Designing an antibody Fv against a Frondihabitans stress-response A/B barrel domain-containing protein

Target sequence: MTVKHIVIWKVAAADENERAAAIARIQGLLTSLVGQIDTIQSLTVGVNGIWPEKNADVTIVADFADFEGLETYQNDPRHLEVAGEIRALVSERTSIDYEY

Starting Fv, with heavy (H:) and light (L:) chains each numbered sequentially and target residues left unprefixed: VH: DVQLQESGPSLVKPSQTLSLTCSVTGDSDTDTLWSWIRKFPGNRLEYMGYVRNKDNIYYNPSLKSRISITRDTSKNQYYLDLNSVTTEDTATYYCANLEKNYWGQGTLVTVSA VL: DIVLTQSPATLSVTPGNSVSLSCRASQSVNIWFHWYQQKSHESPRLLIKYITDRVSGIPSRFSGSGSGTDFTLSINSVETEDFGMYFCQQRNNLPTTFGGGTKLEIK

The predicted pose of the binder on its target:
């Protein structure tokens, strides 16, 4: 069994340059966790490419072996710091976690 | 504004337990890391550990089983206990939240007979 | 533990001149590298987080650079309030560790 972890964010900034900077910052923070937290089987970061008024801005798609591995990731101090940094940059967050 | 304030004794005798309190005002976040850090004479900084909640606590292995860090969310306080102190534990002790960039003023604790 | 080695131990500078402070990690710390300033009788003050990101309220004369294991804090046109201790910090591995410090003093 594998657990899929998906999170989608909308950045809070309205200015286009500030939005681009926030998106790049979120991407850099999330990708820095790859290879640092052993329970991550895969982790990719997606940036919205079309319909910015309608769509969210950034997503993470990650795989873990099980929900225990996901929980270990969620509790890692580096993840907690990244989550805090992202929380300051976004207005919306949606997530889903499922086995497949 | 957020303020962290260390309190406790400034003098502790060898073999006793050093006990400090960090009082936090202006932020009551329960999902972040609350740390203790000390600075020795000679400017060496040592990270001692953190508490997030009862199931997520870290202690620097250099302090082994001598250290305990606990939290009381109802008082918005967290605590350091360091057992069996020696003169080598003389330092300025800081409470801190590194992710949020909060630091207390620091309190000098001298271990002396 | 990851060892951070700062050099030089002391840096004497005339106000108005520029300086660079070096910090070297014993192994890669990815982006989890930060710079602090500490003046006498004060708590550490975060200057730069994540190698290059200047904290809000920190003057633009401070900048950070480097990657992996080799990092530099640059202070362009040093001012009298800049004198004091500077520490690097890594948070890639527990325990978090700090460098031994560089003292910036008036020449």
């Amino acid at each position: 069994m594998t657990v899929k972890h998906i999170v989608i964010w909308k950045v809070a900034a309205a200015d286009e340059n500030e939005r681009a900077a926030a998106i790049a910052r979120i991407q850099g923070l999330l990708t820095s966790l790859v290879g640092q937290i052993d329970t991550i089987q895969s982790l990719t970061v997606g940036v919205n490419g079309i319909w910015p008024e309608k769509n969210a801005d950034v997503t993470i798609v990650a795989d873990f072996a099980d929900f225990e591995g996901l929980e270990t990731y969620q509790n890692d101090p580096r993840h907690l710091e990244v989550a805090g940094e992202i929380r300051a940059l976004v207005s919306e967050r949606t997530s889903i976690d499922y086995e497949y | 504004d957020v303020q962290l304030q260390e309190s406790g004794p400034s003098l502790v005798k060898p073999s006793q337990t050093l006990s400090l309190t960090c009082s936090v005002t202006g932020d009551s976040d329960t999902d972040t890391l609350w740390s203790w850090i000390r600075k020795f004479p000679g400017n060496r900084l040592e990270y001692m550990g953190y508490v997030r909640n009862k199931d997520n606590i870290y202690y620097n292995p250099s302090l082994k089983s001598r250290i305990s860090i606990t939290r009381d969310t109802s008082k918005n306080q967290y605590y350091l206990d360091l057992n069996s102190v020696t003169t080598e534990d003389t330092a300025t002790y800081y409470c801190a939240n590194l992710e949020k960039n909060y630091w207390g003023q620091g309190t000098l604790v001298t271990v002396s007979a | 533990d990851i060892v951070l080695t700062q050099s030089p131990a002391t840096l004497s500078v005339t106000p108005g001149n520029s300086v660079s402070l070096s910090c070297r990690a014993s192994q890669s710390v990815n982006i989890w590298f930060h710079w602090y300033q500490q003046k006498s009788h004060e708590s550490p003050r975060l200057l730069i987080k994540y190698i290059t990101d200047r904290v809000s309220g920190i003057p633009s004369r401070f900048s950070g650079s480097g990657s992996g294991t080799d990092f530099t804090l640059s202070i362009n046109s040093v001012e009298t309030e800049d004198f004091g201790m500077y520490f690097c910090q890594q948070r890639n591995n527990l325990p978090t560790t700090f460098g031994g410090g560089t003292k910036l003093e008036i020449k």

Every structure and outcome here is a computed prediction, and nothing was measured in a lab.

1. Is H:p.Leu33Ile predicted to improve binding over the starting design? Yes, and it becomes the current lead. In CDR-H1, isoleucine rests against the target's helical Pro77 and Leu80, just as leucine did. Elsewhere, H:Glu99 is no longer close to the like charge of Glu81, though L:Lys49 now sits near that of Arg25. The branching of isoleucine may fit this nonpolar patch better, but the contacts do not settle the cause.

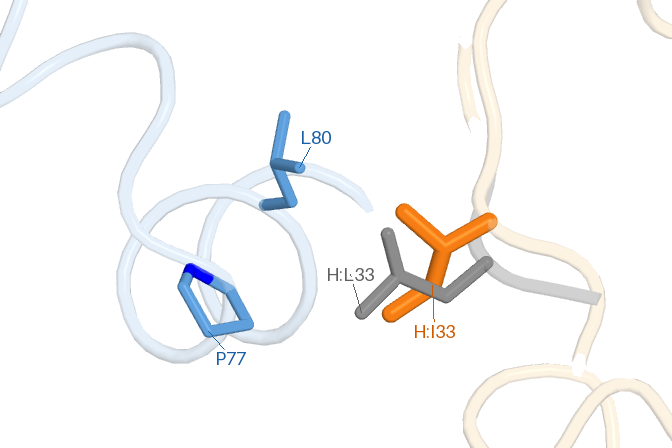
H:p.Leu33Ile beside Pro77 and Leu80, with the old side chain gray, the new one orange and target residues blue. These views use one predicted model apiece and draw its polar contacts as dashes; some don't hold up in repeat predictions, and the text doesn't count them.

2. After L:p.Arg91Met, does predicted binding go down? Yes, sharply, so the current lead stays. The CDR-L3 arginine forms a salt bridge with Glu81, and the mutant yields no reliable model of the complex. Methionine is long and flexible but uncharged, which suggests that length cannot replace a positive charge here.

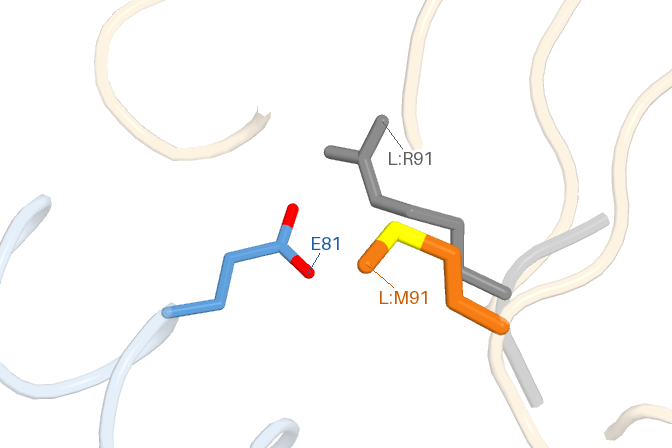
L:p.Arg91Met shown with the target's Glu81.

3. Is H:p.Arg52Met/H:p.Glu99Gly/L:p.Tyr50Asp expected to be an advance on the current lead? No, it is a large step backward and is dropped. In the lead, H:Arg52 hydrogen-bonds to Asn75 and touches Leu80, while H:Glu99 lies against Glu81. L:Tyr50 in CDR-L2 covers Arg25, Leu29 and Glu85 and hydrogen-bonds to Glu81 and Glu85. The mutant cannot be placed with confidence. An aspartate near two glutamates could be repelled, but no single substitution can be blamed.

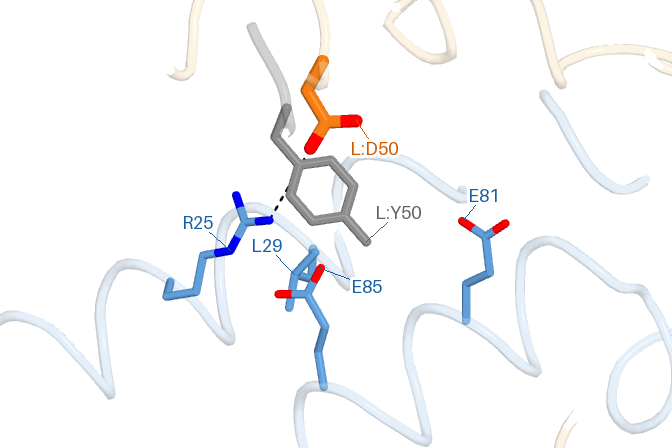
L:p.Tyr50Asp shown with Arg25, Leu29, Glu81 and Glu85.

4. Where does L:p.Lys49Ser fall in predicted binding: better, worse or a tie? Much worse, and the lysine is kept. Although it belongs to the framework, it makes a salt bridge with Glu85, while lying near the positive Arg25. With serine, no dependable binding pose emerges. The salt bridge apparently outweighs any repulsion from Arg25.

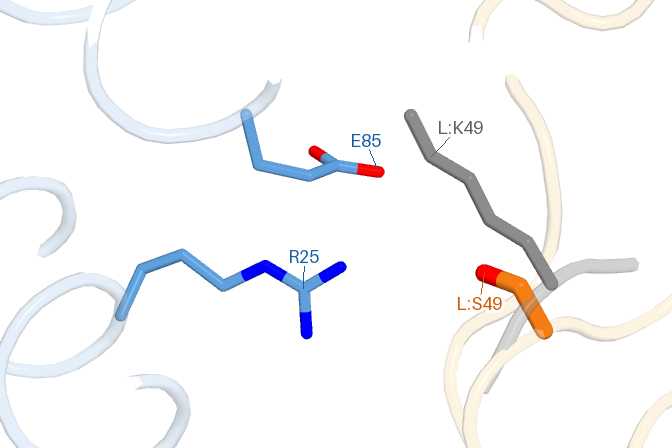
L:p.Lys49Ser shown with Arg25 and Glu85.

5. Does H:p.Asp29Gly strengthen modelled binding? No, it is roughly neutral, and the current lead stands. This CDR-H1 aspartate only grazes Arg87, and glycine makes no lasting contact. So faint a contact probably contributes little, even between opposite charges.

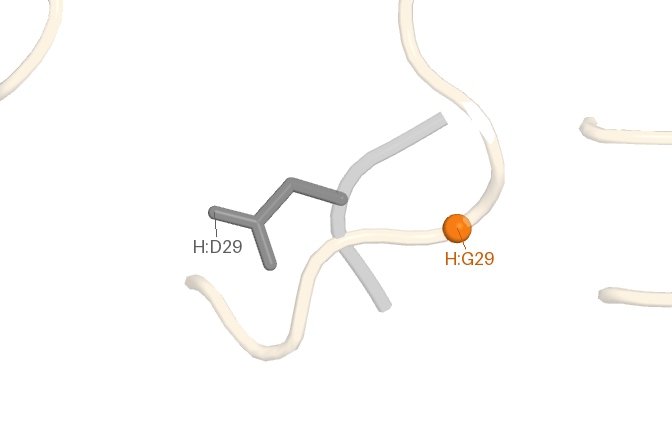
H:p.Asp29Gly, with the old binder overlaid on the new pose and no target residue near enough to draw.

6. Does H:p.Arg52Thr lower the expected binding? Yes, and it is set aside. Threonine at this CDR-H2 position still touches Leu80 but lacks arginine's hydrogen bond to Asn75, and L:Leu94 loses its contact with Pro77. A short, branched side chain may fill this part of the interface too poorly.

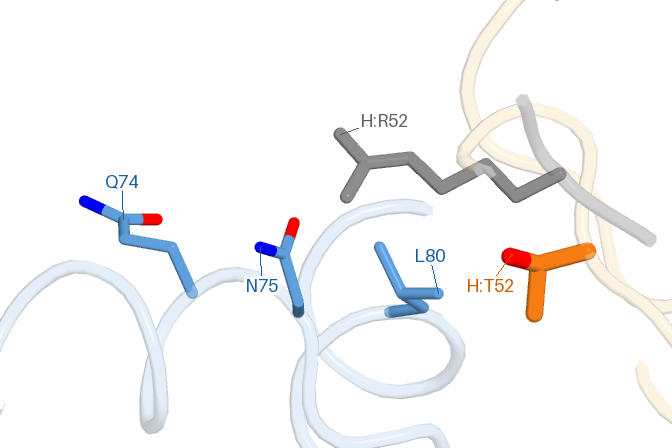
H:p.Arg52Thr shown with Gln74, Asn75 and Leu80.

7. Would H:p.Glu99Gln be a predicted improvement on the current lead? Yes, a large one, and it takes over as the lead. The CDR-H3 glutamate lay against Glu81, one acid beside another. Glutamine keeps that contact, adds one with Gly84 and hydrogen-bonds to Glu85, while H:Asp31 gains a salt bridge with Arg87. The amide probably suits this acidic stretch of helix because it keeps glutamate's shape, sheds the charge and can donate hydrogen bonds.

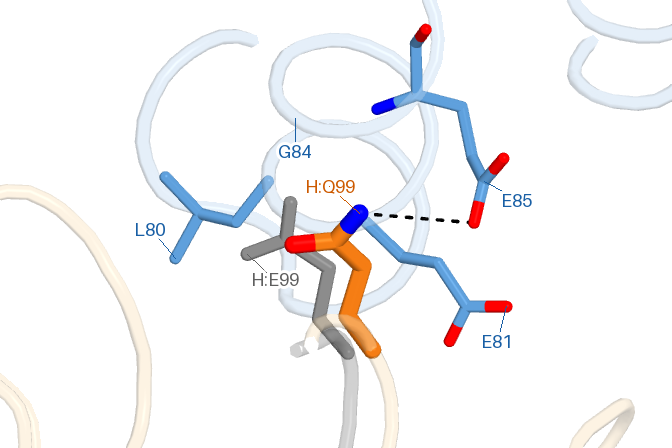
H:p.Glu99Gln shown with Leu80, Glu81, Gly84 and Glu85.

8. Is L:p.Arg91Ser computed to be better, worse or level? Far worse, so the arginine remains. The salt bridge to Glu81 gives way to glancing contacts with Arg78 and Glu81. H:Gln99 also loses its contact with Gly84 and its hydrogen bond to Glu85. Together with the methionine result, this suggests that the charge pair helps seat the neighbouring heavy-chain loop too.

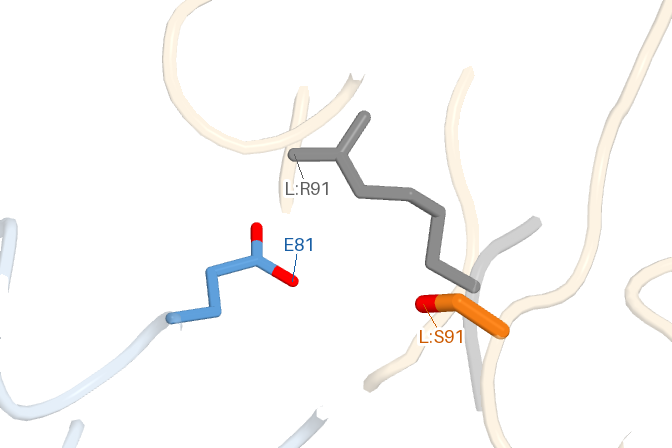
L:p.Arg91Ser shown with the target's Glu81.

9. Does L:p.Trp32Phe improve predicted binding? Yes, and this mutant is the new lead. The smaller CDR-L1 ring lies against the same Arg78, Glu81 and Val82. H:Gln99 gains a hydrogen bond to the backbone of Gly84 and L:Asn30 gains one to the backbone of Ser32, although the salt bridge from H:Asp31 to Arg87 is lost. Less bulk may let the surrounding loops settle more closely.

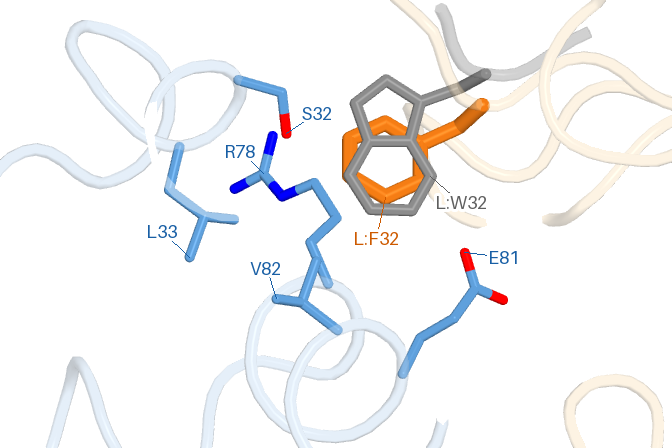
L:p.Trp32Phe shown with Ser32, Leu33, Arg78, Glu81 and Val82.

10. With L:p.Asn30Ser, does modelled binding fall? No, it stays level, and the current lead is unchanged. The CDR-L1 asparagine hydrogen-bonds to the backbone of Ser32, whereas serine only brushes Ser32 and Gln36. That bond seems dispensable, perhaps because water can easily take its place.

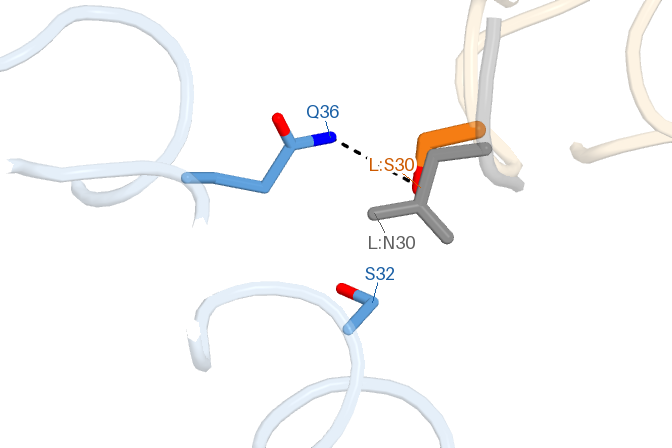
L:p.Asn30Ser shown with Ser32 and Gln36.

11. Is H:p.Lys54Glu expected to surpass the current lead? No, the two are about equal, and the lysine stays. Neither side chain at this CDR-H2 position makes steady contact with the target, which is probably why even a charge reversal matters so little.

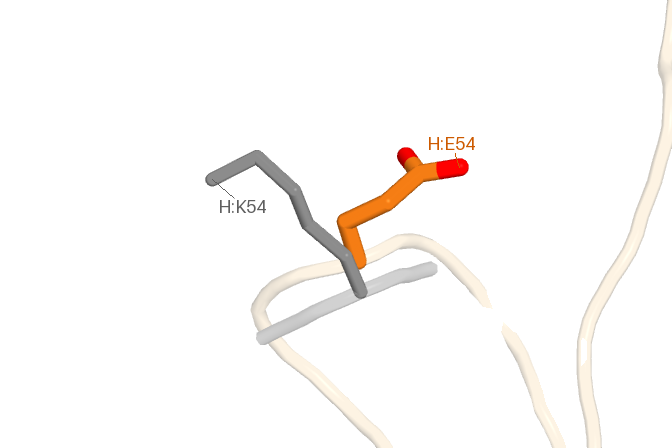
H:p.Lys54Glu, with no target residue close enough to be drawn.

12. How does H:p.Gln99Leu compare in the predictions: ahead, behind or tied? Behind, so glutamine is retained. Leucine touches Leu80 and Glu81 but gives up the contact with Gly84 and the hydrogen bonds to the Gly84 backbone and to Glu85. Being uncharged appears insufficient here, and the site seems to reward a hydrogen-bond donor as well.

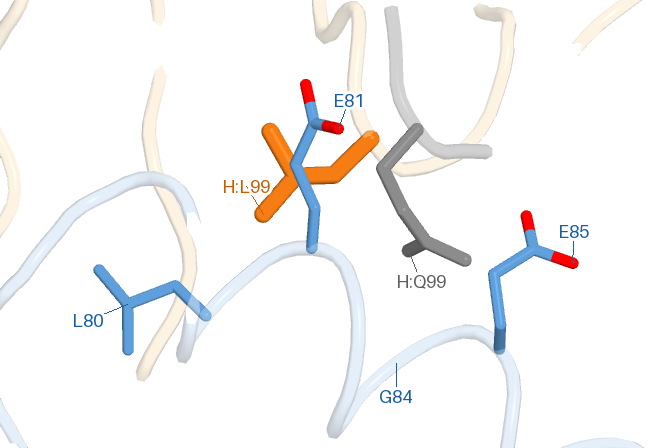
H:p.Gln99Leu shown with Leu80, Glu81, Gly84 and Glu85.

13. Does H:p.Arg52Tyr/L:p.Asn30Ser/L:p.Val55Ile raise predicted binding? Yes, and all three substitutions pass into the current lead. H:Tyr52 rests on Leu80 without arginine's hydrogen bond to Asn75, but H:Asn56 now bonds to the Asn75 backbone. H:Asp31 regains its salt bridge with Arg87 and adds a hydrogen bond from its own backbone. L:Ser30 trades the bond to Ser32 for light contacts, a change that was neutral alone, and position 55 in CDR-L2 has no steady target contact either way. The aromatic ring is a plausible contributor, but this mutant does not isolate it.

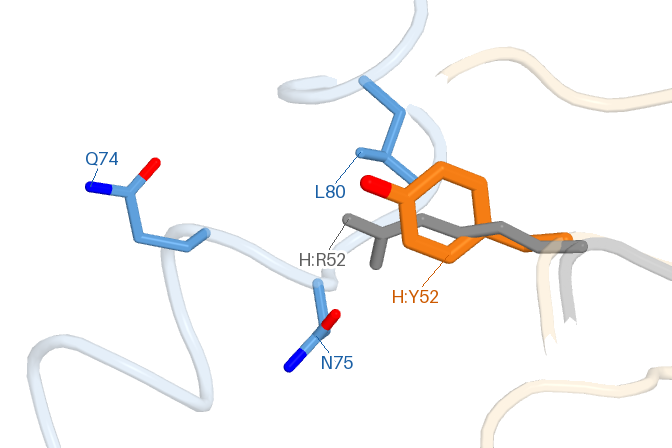
H:p.Arg52Tyr shown with Gln74, Asn75 and Leu80.

14. After H:p.Thr30Asp/H:p.Gln99Ile/L:p.Ser30Asn, is binding predicted to drop? Yes, and the current lead holds. H:Ile99 still meets Glu81 and Gly84 but loses the contact with Glu85 and both of glutamine's hydrogen bonds. Heavy-chain position 30 in CDR-H1 makes no steady contact before or after, L:Asn30 restores the bond to the Ser32 backbone, and H:Asp31 gains packing against Arg87. Losing the amide at H:99 is the likeliest cause, given the leucine result, though the substitutions are not separated here.

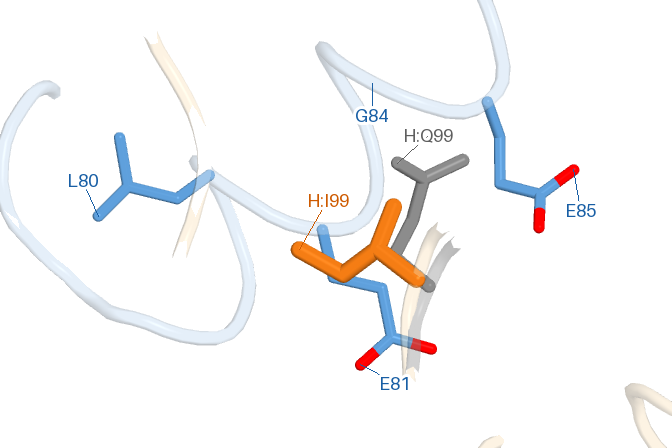
H:p.Gln99Ile shown with Leu80, Glu81, Gly84 and Glu85.

15. Is H:p.Tyr52Val/H:p.Gln99His/L:p.Tyr50Asn modelled as a gain over the current lead? No, it falls far behind and is discarded. H:Val52 scarcely reaches Leu80, and H:His99 keeps only the Glu81 contact. L:Asn50 makes a hydrogen bond to Arg25 in place of tyrosine's broad contact with Arg25, Leu29, Glu81 and Glu85. L:Phe32 also loses Val82, while H:Asp29 replaces H:Asp31 in the salt bridge to Arg87 and H:Asn56 gains packing on Asn75. All three substituted sites lose contacts, so the blame cannot be apportioned.

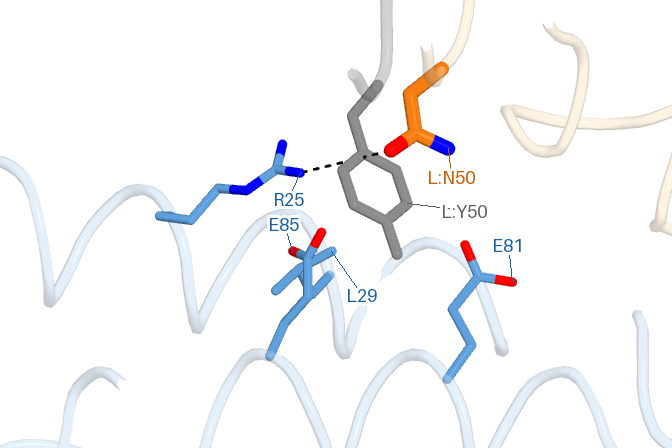
L:p.Tyr50Asn shown with Arg25, Leu29, Glu81 and Glu85.

16. Is the prediction for H:p.Tyr52His better, worse or a tie? A tie, so tyrosine stays. Histidine also rests on Leu80, and H:Asn56 gains packing on Asn75, while H:Gln99 loses its packing on Glu85 and its bond to the Gly84 backbone. Either flat ring seems able to cover Leu80, so tyrosine's hydroxyl is probably not essential.

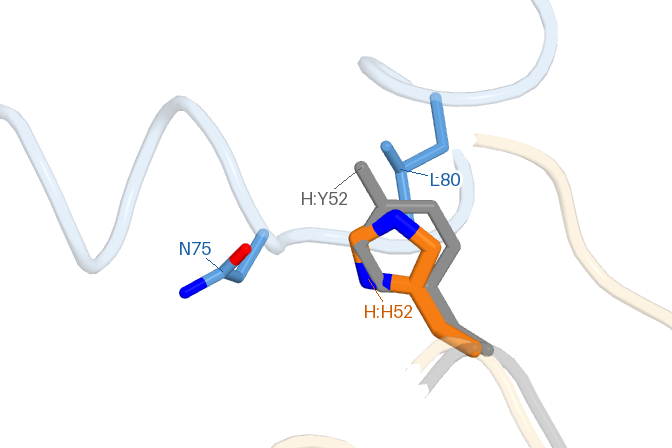
H:p.Tyr52His shown with Asn75 and Leu80.

The best design overall is mutant 13, which has a confidently modelled interface and is predicted to bind far better than the start. It carries H:p.Leu33Ile/H:p.Arg52Tyr/H:p.Glu99Gln/L:p.Asn30Ser/L:p.Trp32Phe/L:p.Val55Ile.

Its sequence is: VH: DVQLQESGPSLVKPSQTLSLTCSVTGDSDTDTIWSWIRKFPGNRLEYMGYVYNKDNIYYNPSLKSRISITRDTSKNQYYLDLNSVTTEDTATYYCANLQKNYWGQGTLVTVSA VL: DIVLTQSPATLSVTPGNSVSLSCRASQSVSIFFHWYQQKSHESPRLLIKYITDRISGIPSRFSGSGSGTDFTLSINSVETEDFGMYFCQQRNNLPTTFGGGTKLEIK

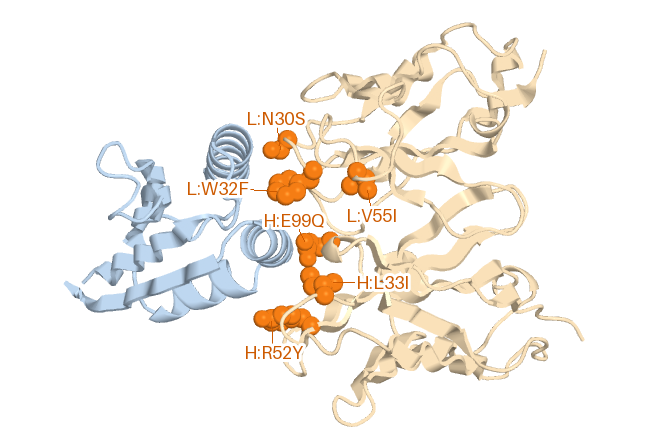
The final complex, with the target pale blue, the binder pale orange and side chains that differ from the start shown as orange spheres.

What does this target want from a binder? The predictions favor one that answers the helical acids Glu81 and Glu85 with positive charges and hydrogen-bond donors. L:Arg91 pairs with Glu81, L:Lys49 pairs with Glu85, and the neutral amide of H:Gln99 bonds to Glu85 and the Gly84 backbone. L:Tyr50 spans both acids along with Arg25 and Leu29, although it was only ever replaced alongside other substitutions.

Around that polar core, the predictions favor well-fitted packing: isoleucine at H:33 against Pro77 and Leu80, a tyrosine or histidine ring at H:52 on Leu80, and phenylalanine over tryptophan at L:32 against Arg78, Glu81 and Val82. In the final model, H:Asp31 and L:Asp53 also pair with Arg87 and Arg25, but neither was varied.

The predictions argue against removing the positive charge at L:91 or L:49, placing an acid or a purely hydrophobic side chain at H:99, and shrinking H:52 to a short, branched residue. The substitutions tried alone at H:29, H:54 and L:30 made little predicted difference.